Minibinder substitutions against methylated-DNA--[protein]-cysteine S-methyltransferase

The binder covered a mostly helical surface of methylated-DNA--[protein]-cysteine S-methyltransferase, where a tryptophan and several leucines and alanines lay among polar and charged side chains. All structures and binding effects described here came from computation rather than experiment.

Target sequence: MEQEQYNSVTTRICKVVALIPTGYVASYGQVADLAGLPGRARSVSRALNQAPKALNLPWHRVVNSQNKLSFAKYSELYQAQKQLLLAEGVCFKGLTIAAEHRWQPPLSTLLQLEF

Starting minibinder, 71 residues: SNEDEREKINMLRMALNQIDITMRILRRRIRRLIKAGASKGAIMKVTKQLINFMKLKKRIQRKLARALAAQ

Predicted starting complex, target first:
């Protein structure tokens, strides 16, 4: 009812993305899985685009399944995401983010994300 | 399409918002490094990051302005 509608696809995805810590990244698929929406990775990009700007979501911490940035290389958005991650101490090996920066949420976080 | 263009505008705005947040953090970090007597090299490293964001912000602002003018 009201609580279920309030926990819409967008709300669930925003909750998960807000929990990605500084210096870590999660894939679109991982975010979808943690939001209780397996197989719906494309819903993550839509939700980030629709989210209220006031939430200040760390959209830059969401990457593709290959641990790479999704924007066209050399675009302003690619450069923005890369520079934001570099400022957080994220390391790149070529075009790929180093594996130690993959978010592995602790059990306490998983229990709080009951979807 | 118009929806694709709207999504691009939204992403540019989100990028500017996150850049502004990060630039405030970097300015605060520079002030703390100076107060702590950090090396000139450590301060310059963070200062170069801030300058890079300033340049990137200007490029994104211009792109956003063009996209809005085309609407």
């Amino acid at each position: 009812m009201e609580q279920e509608q309030y926990n819409s696809v967008t709300t669930r995805i925003c909750k998960v993305v807000a929990l990605i810590p500084t210096g870590y990244v999660a894939s679109y698929g991982q975010v979808a899985d943690l939001a209780g929406l397996p197989g719906r990775a494309r819903s993550v990009s839509r939700a980030l685009n629709q989210a209220p700007k006031a939430l200040n979501l760390p959209w830059h911490r969401v990457v593709n399944s290959q641990n790479k940035l999704s924007f066209a290389k050399y675009s302003e958005l690619y450069q923005a995401q890369k520079q934001l991650l570099l400022a957080e101490g994220v390391c790149f090996k070529g075009l790929t983010i180093a594996a130690e920066h993959r978010w592995q949420p602790p059990l306490s976080t998983l229990l709080q994300l009951e979807f | 399409s118009n929806e694709d263009e709207r999504e691009k505008i939204n992403m540019l705005r989100m990028a500017l918002n996150q850049i502004d947040i990060t630039m405030r953090i970097l300015r605060r970090r520079i002030r703390r490094l100076i107060k702590a007597g950090a090396s000139k090299g450590a301060i310059m490293k963070v200062t170069k990051q801030l300058i890079n964001f300033m340049k990137l912000k200007k490029r994104i602002q211009r792109k956003l302005a063009r996209a809005l003018a085309a609407q």

On the binder's first helix, M11, M14, A15 and Q18 gathered around target W59, while N10 and the backbone of E7 hydrogen-bonded to target N49. On the second helix, F53 lay against target Q83, L84 and A87, L56 against target Q79 and A80, and I60 and K63 met target E76. Each trial altered the best design so far, called the parent.

In trial 1, the binder with I19->Y/I21->N was predicted to be a far weaker hit than the parent. Both positions were on the first helix, where I19 had grazed target A80 and L84, and I21 had rested against target N56. The variant could not be placed on the target with confidence, so it had no new contacts to interpret. The pair was dropped.

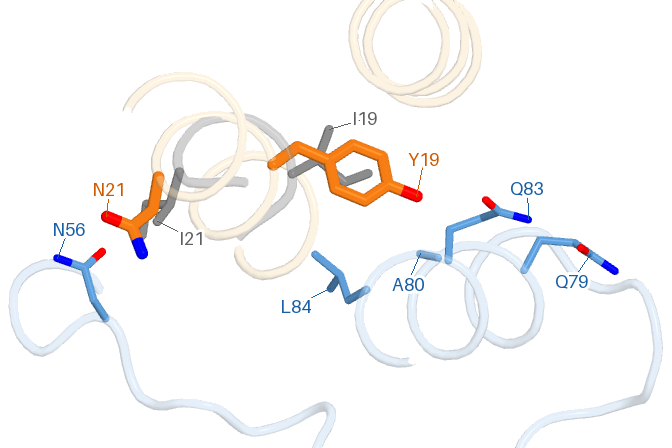
I19->Y/I21->N near target N56, A80 and L84, with old side chains in gray, new ones in orange and target residues in blue. The close-ups each come from a single predicted structure, whose polar contacts are dashed; the text follows the consensus of the predictions, so the two can differ.

In trial 2, I21->N alone gave essentially no change in computed affinity, and the parent stayed. The asparagine made only faint contact with target N56, whose hydrogen bond passed from binder N17 to Q18. This tolerance suggested that the previous loss came from the bulky tyrosine at position 19, alone or in combination.

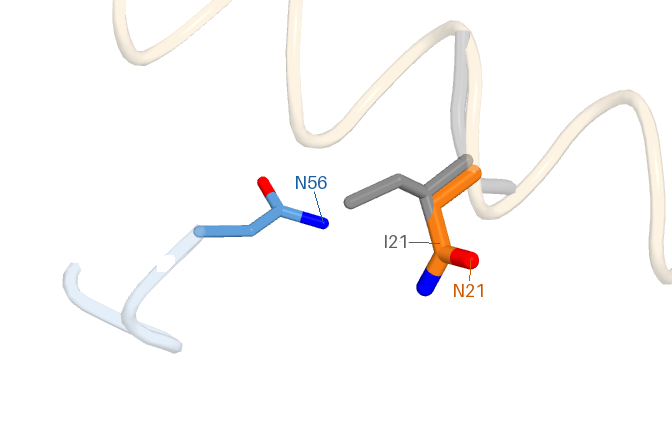
I21->N beside target N56.

Trial 3 evaluated N10->S/R27->K, and the predicted effect was unfavorable. The shorter serine hydrogen-bonded to the backbone of target N49 in place of its side chain, and the bond from the binder's E7 backbone to N49 disappeared. Position 27 had no lasting contact with either side chain, making the serine the likelier cause, though it was not tested alone.

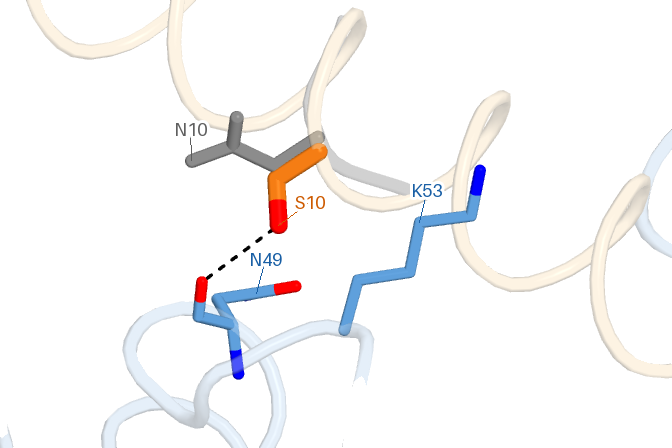
N10->S with target N49 and K53.

In trial 4, I60->L was binding-neutral in the model and was not kept. Leucine lay against target E76 as isoleucine had, so this second-helix site appeared to accept either branching pattern in a hydrophobic side chain of that size.

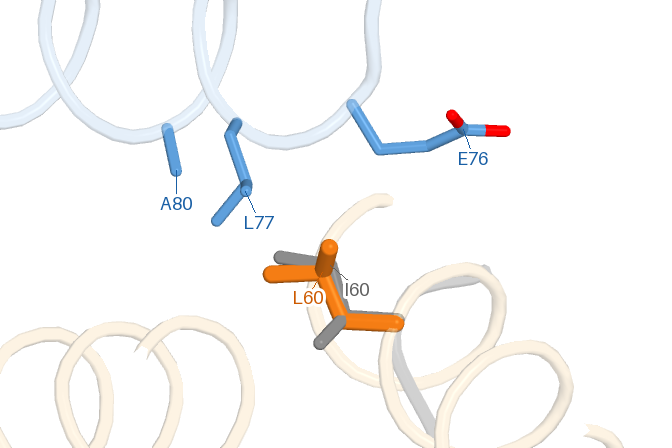
I60->L with target E76, L77 and A80.

In trial 5, the K8->E form was predicted to grip the target more tightly and became the parent. Neither side chain at this first-helix position held a steady contact, and binder M11 lost its contact with target W59, so the contacts did not explain the gain. Reversing the charge may have improved longer-range electrostatics or stabilized the helix, since acidic residues tend to suit a helix's N-terminal end.

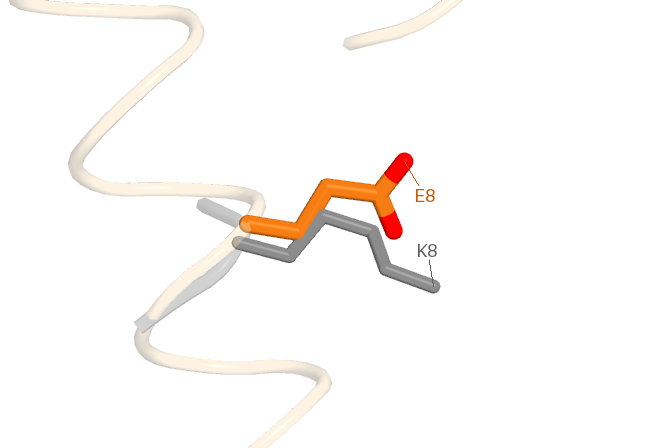
K8->E, with no target residue near enough to be drawn.

In trial 6, the binder with E7->L/I19->N was a far weaker predicted hit than the parent. E7 had lain against target N49 and bonded to it through the backbone, and I19 had brushed target A80 and L84. No reliable arrangement of the new complex emerged. Both variants that removed I19 had ended this way, hinting that it mattered more than its light contacts implied, although neither isolated it.

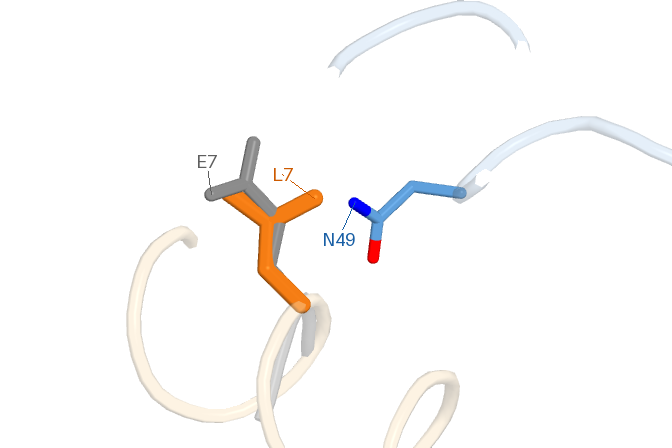
E7->L beside target N49.

In trial 7, variant L56->N showed a large loss in computed affinity. The second-helix leucine had nestled against target Q79, A80 and Q83, whereas asparagine only skimmed these and E76. A polar amide was probably a poor match for a surface formed by an alanine methyl group and the carbon stems of two glutamines.

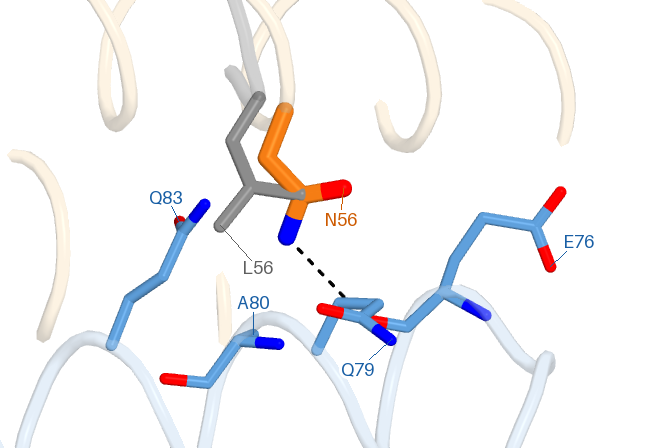
L56->N with target E76, Q79, A80 and Q83.

Trial 8 assessed N10->D, and the model's call was unfavorable. Aspartate still touched target N49 but no longer hydrogen-bonded to it, and binder E7 lost both its backbone bond and its close contact with that residue. Aspartate has nearly the shape of asparagine but is charged and cannot donate a hydrogen bond, which suggested that the neutral amide mattered.

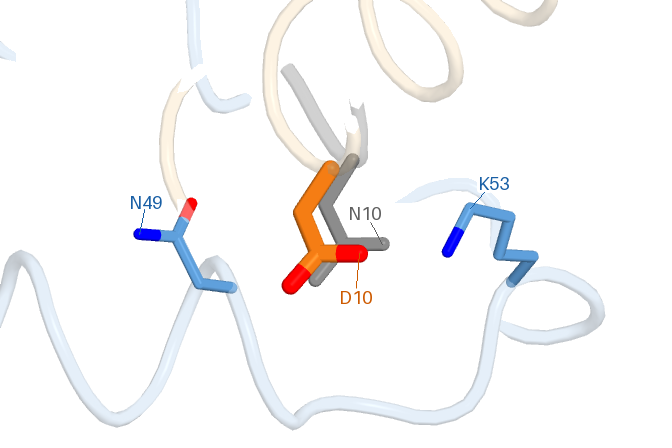
N10->D with target N49 and K53.

In trial 9, N17->D was predicted to be binding-neutral, and the parent was retained. On the first helix, N17 had leaned on target K53 and hydrogen-bonded to target N56, while aspartate scarcely reached either. Those contacts apparently contributed little, or attraction to the lysine offset their loss.

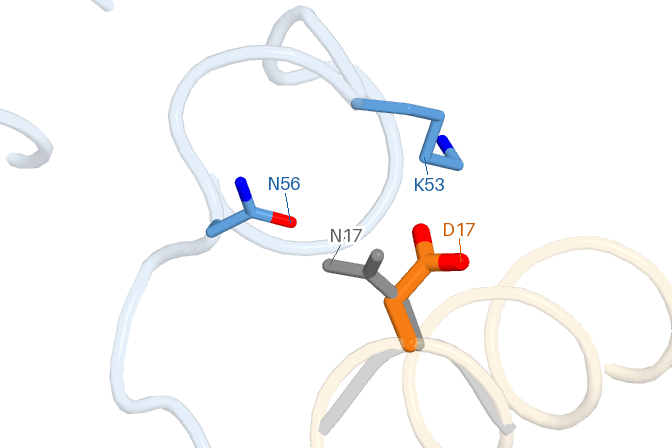
N17->D with target K53 and N56.

In trial 10, the N10->L/I60->V form was expected to grip the target far less tightly. Leucine touched target N49 without a hydrogen bond, and the smaller valine nearly lost touch with target E76. The binder also gave up the E7 backbone bond to N49, the T22 contact with target L84 and the K63 salt bridge to E76. New contacts from binder M11 to target N49 and W59, and a salt bridge from binder R66 to E76, did not compensate. This trial could not divide the loss between the substitutions.

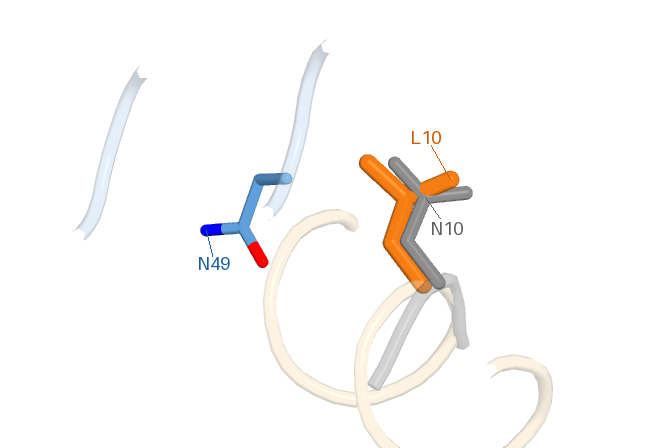
N10->L beside target N49.

In trial 11, the binder with Q49->Y was modelled as a hit comparable to the parent and was not adopted. This second-helix glutamine had only brushed target L86 and A87. Tyrosine settled against both and hydrogen-bonded to the L86 backbone, and binder M11 regained target W59. However, binder Q18 lost its contact with W59 and its bonds to the backbone of target N56 and L57, so gains and losses may have cancelled.

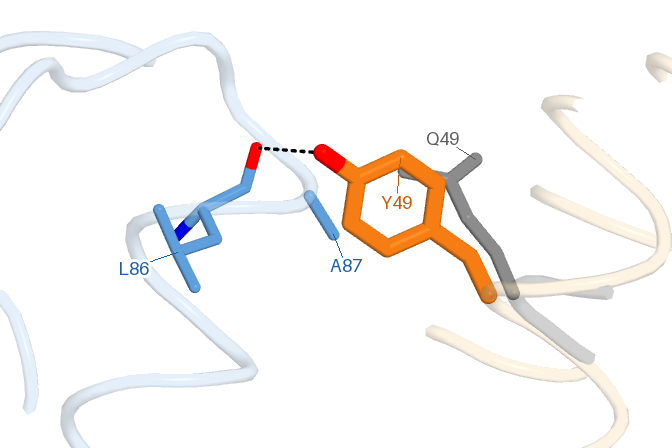
Q49->Y with target L86 and A87.

In trial 12, variant R13->E brought a gain in predicted affinity and was carried forward alongside E8. The first-helix arginine had made marginal contact with target K53, a residue of like charge. Glutamate lay against the lysine and formed a salt bridge with it, plausibly turning a repulsion into an attraction.

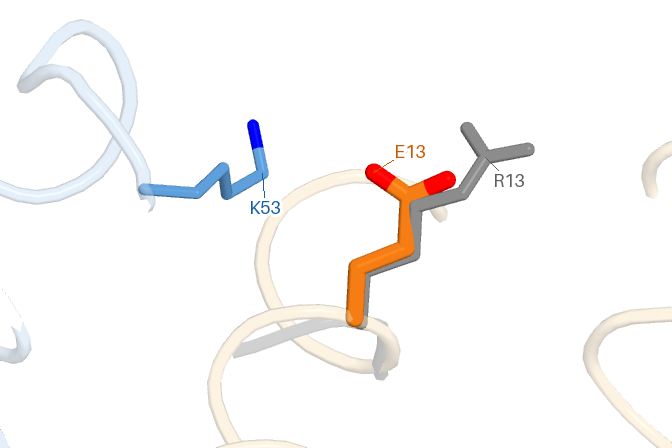
R13->E beside target K53.

Trial 13 evaluated N10->L alone, and the prediction was strongly unfavorable. In this parent, N10 had hydrogen-bonded to both the side chain and the backbone of target N49. Leucine stayed in contact but could make neither bond, and binder E7 lost its hold on N49 too. Leucine here was thus enough for a large computed loss without any change at position 60.

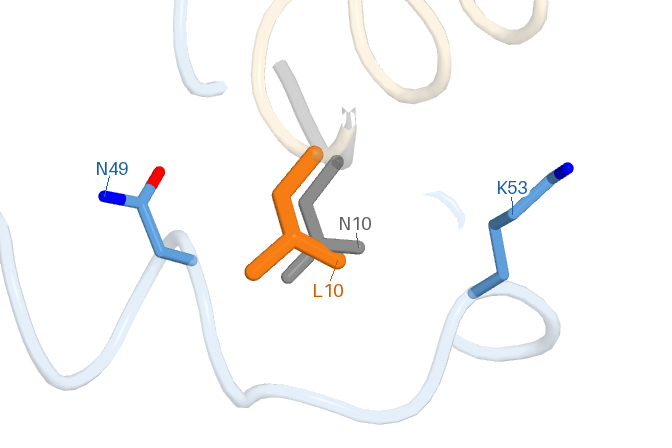
N10->L with target N49 and K53.

In trial 14, E7->W/A67->K helped predicted binding, and both substitutions entered the parent. Tryptophan preserved the backbone bond and close contact with target N49 and also reached target F71, while binder M11 gained contact with N49. Position 67, late in the second helix, had no persistent contact before or after. The meeting of two aromatic side chains was a plausible source of the gain, but neither substitution was tested separately.

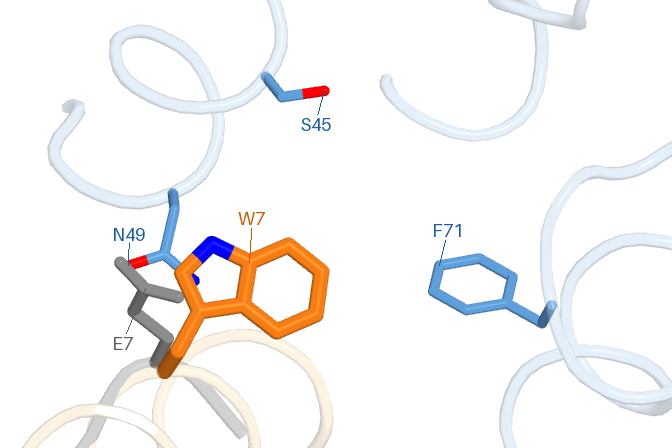
E7->W with target S45, N49 and F71.

In trial 15, the M14->S form was computed to grip about as tightly as the parent, which was kept. Serine lost methionine's contact with target L48 but still touched target W59 and bonded to it through the binder backbone. The long hydrophobic side chain therefore seemed dispensable.

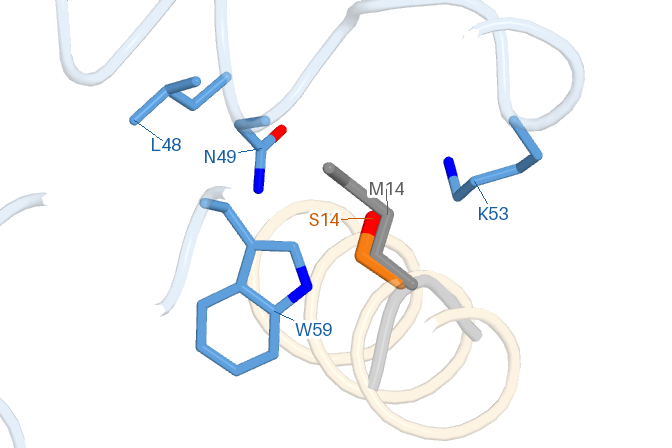
M14->S with target L48, N49, K53 and W59.

In trial 16, the binder with N10->Y was predicted to be a far weaker hit. Tyrosine lay against target N49 and K53 and bonded to the backbone of target A51, but the hydrogen bond to N49 was gone. Binder W7 also lost its backbone bond to N49, and binder M14 its contact with target L48. The ring's added contacts apparently could not replace the asparagine's pairing.

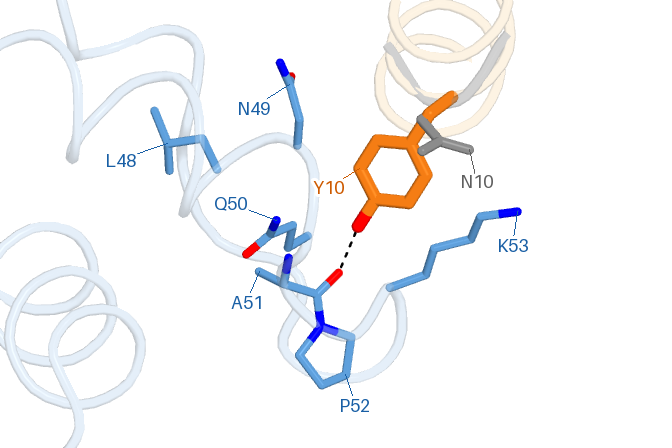
N10->Y with target L48, N49, A51 and K53.

In trial 17, variant W7->F left computed affinity about unchanged and was not kept. Phenylalanine still touched target N49 but lost the backbone bond to it and the contact with target F71. Binder M11 and M14 came away from target N49 and L48 respectively, while binder N10 gained a hydrogen bond to target K53. That bond may have compensated, or the lost contacts, including F71, were not decisive.

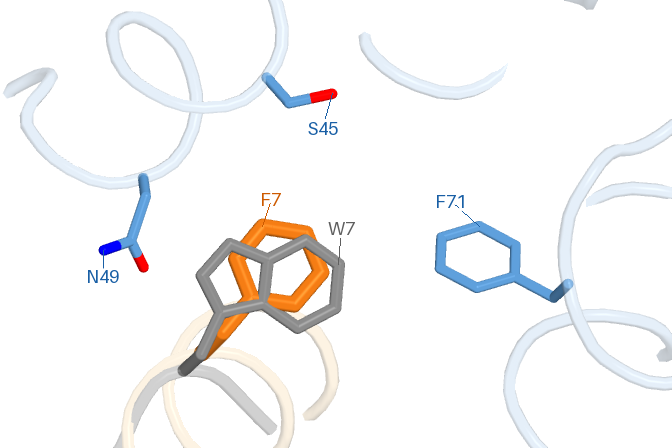
W7->F with target S45, N49 and F71.

The best design was the one from trial 14, carrying E7->W/K8->E/R13->E/A67->K. It was predicted to bind far better than the starting design, and its interface was modelled with confidence.

Final sequence: SNEDERWEINMLEMALNQIDITMRILRRRIRRLIKAGASKGAIMKVTKQLINFMKLKKRIQRKLARKLAAQ

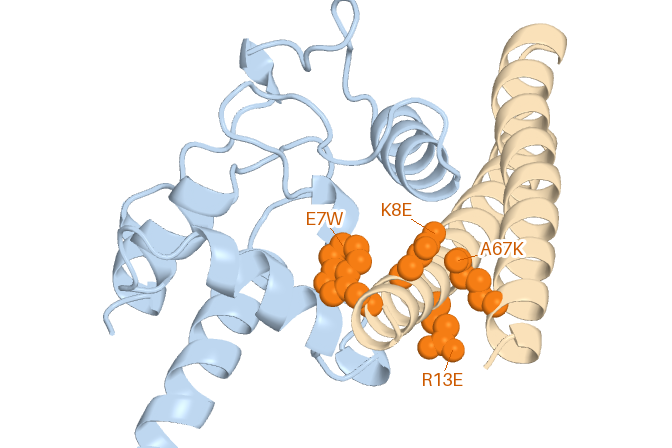
The final complex, with the target in pale blue, the binder in pale orange and the side chains that differ from the start as orange spheres.

Against this target, the predictions favored asparagine at binder position 10, hydrogen-bonded to the side chain of target N49, and leucine at 56 against target Q79 and A80. They also favored glutamate at 13, opposite target K53, and at 8, where it had no direct partner. Tryptophan at 7 helped together with lysine at 67, and phenylalanine served about as well as tryptophan. Binder M11, A15 and Q18 around target W59, F53 against target L84 and K63 opposite target E76 supplied much of the remaining interface but were never varied. Binder positions 14, 17, 21, 49 and 60 each tolerated a substitution without benefit. The predictions argued against serine, aspartate, leucine or tyrosine at 10, against the polar asparagine at 56 and, less certainly, against replacing I19.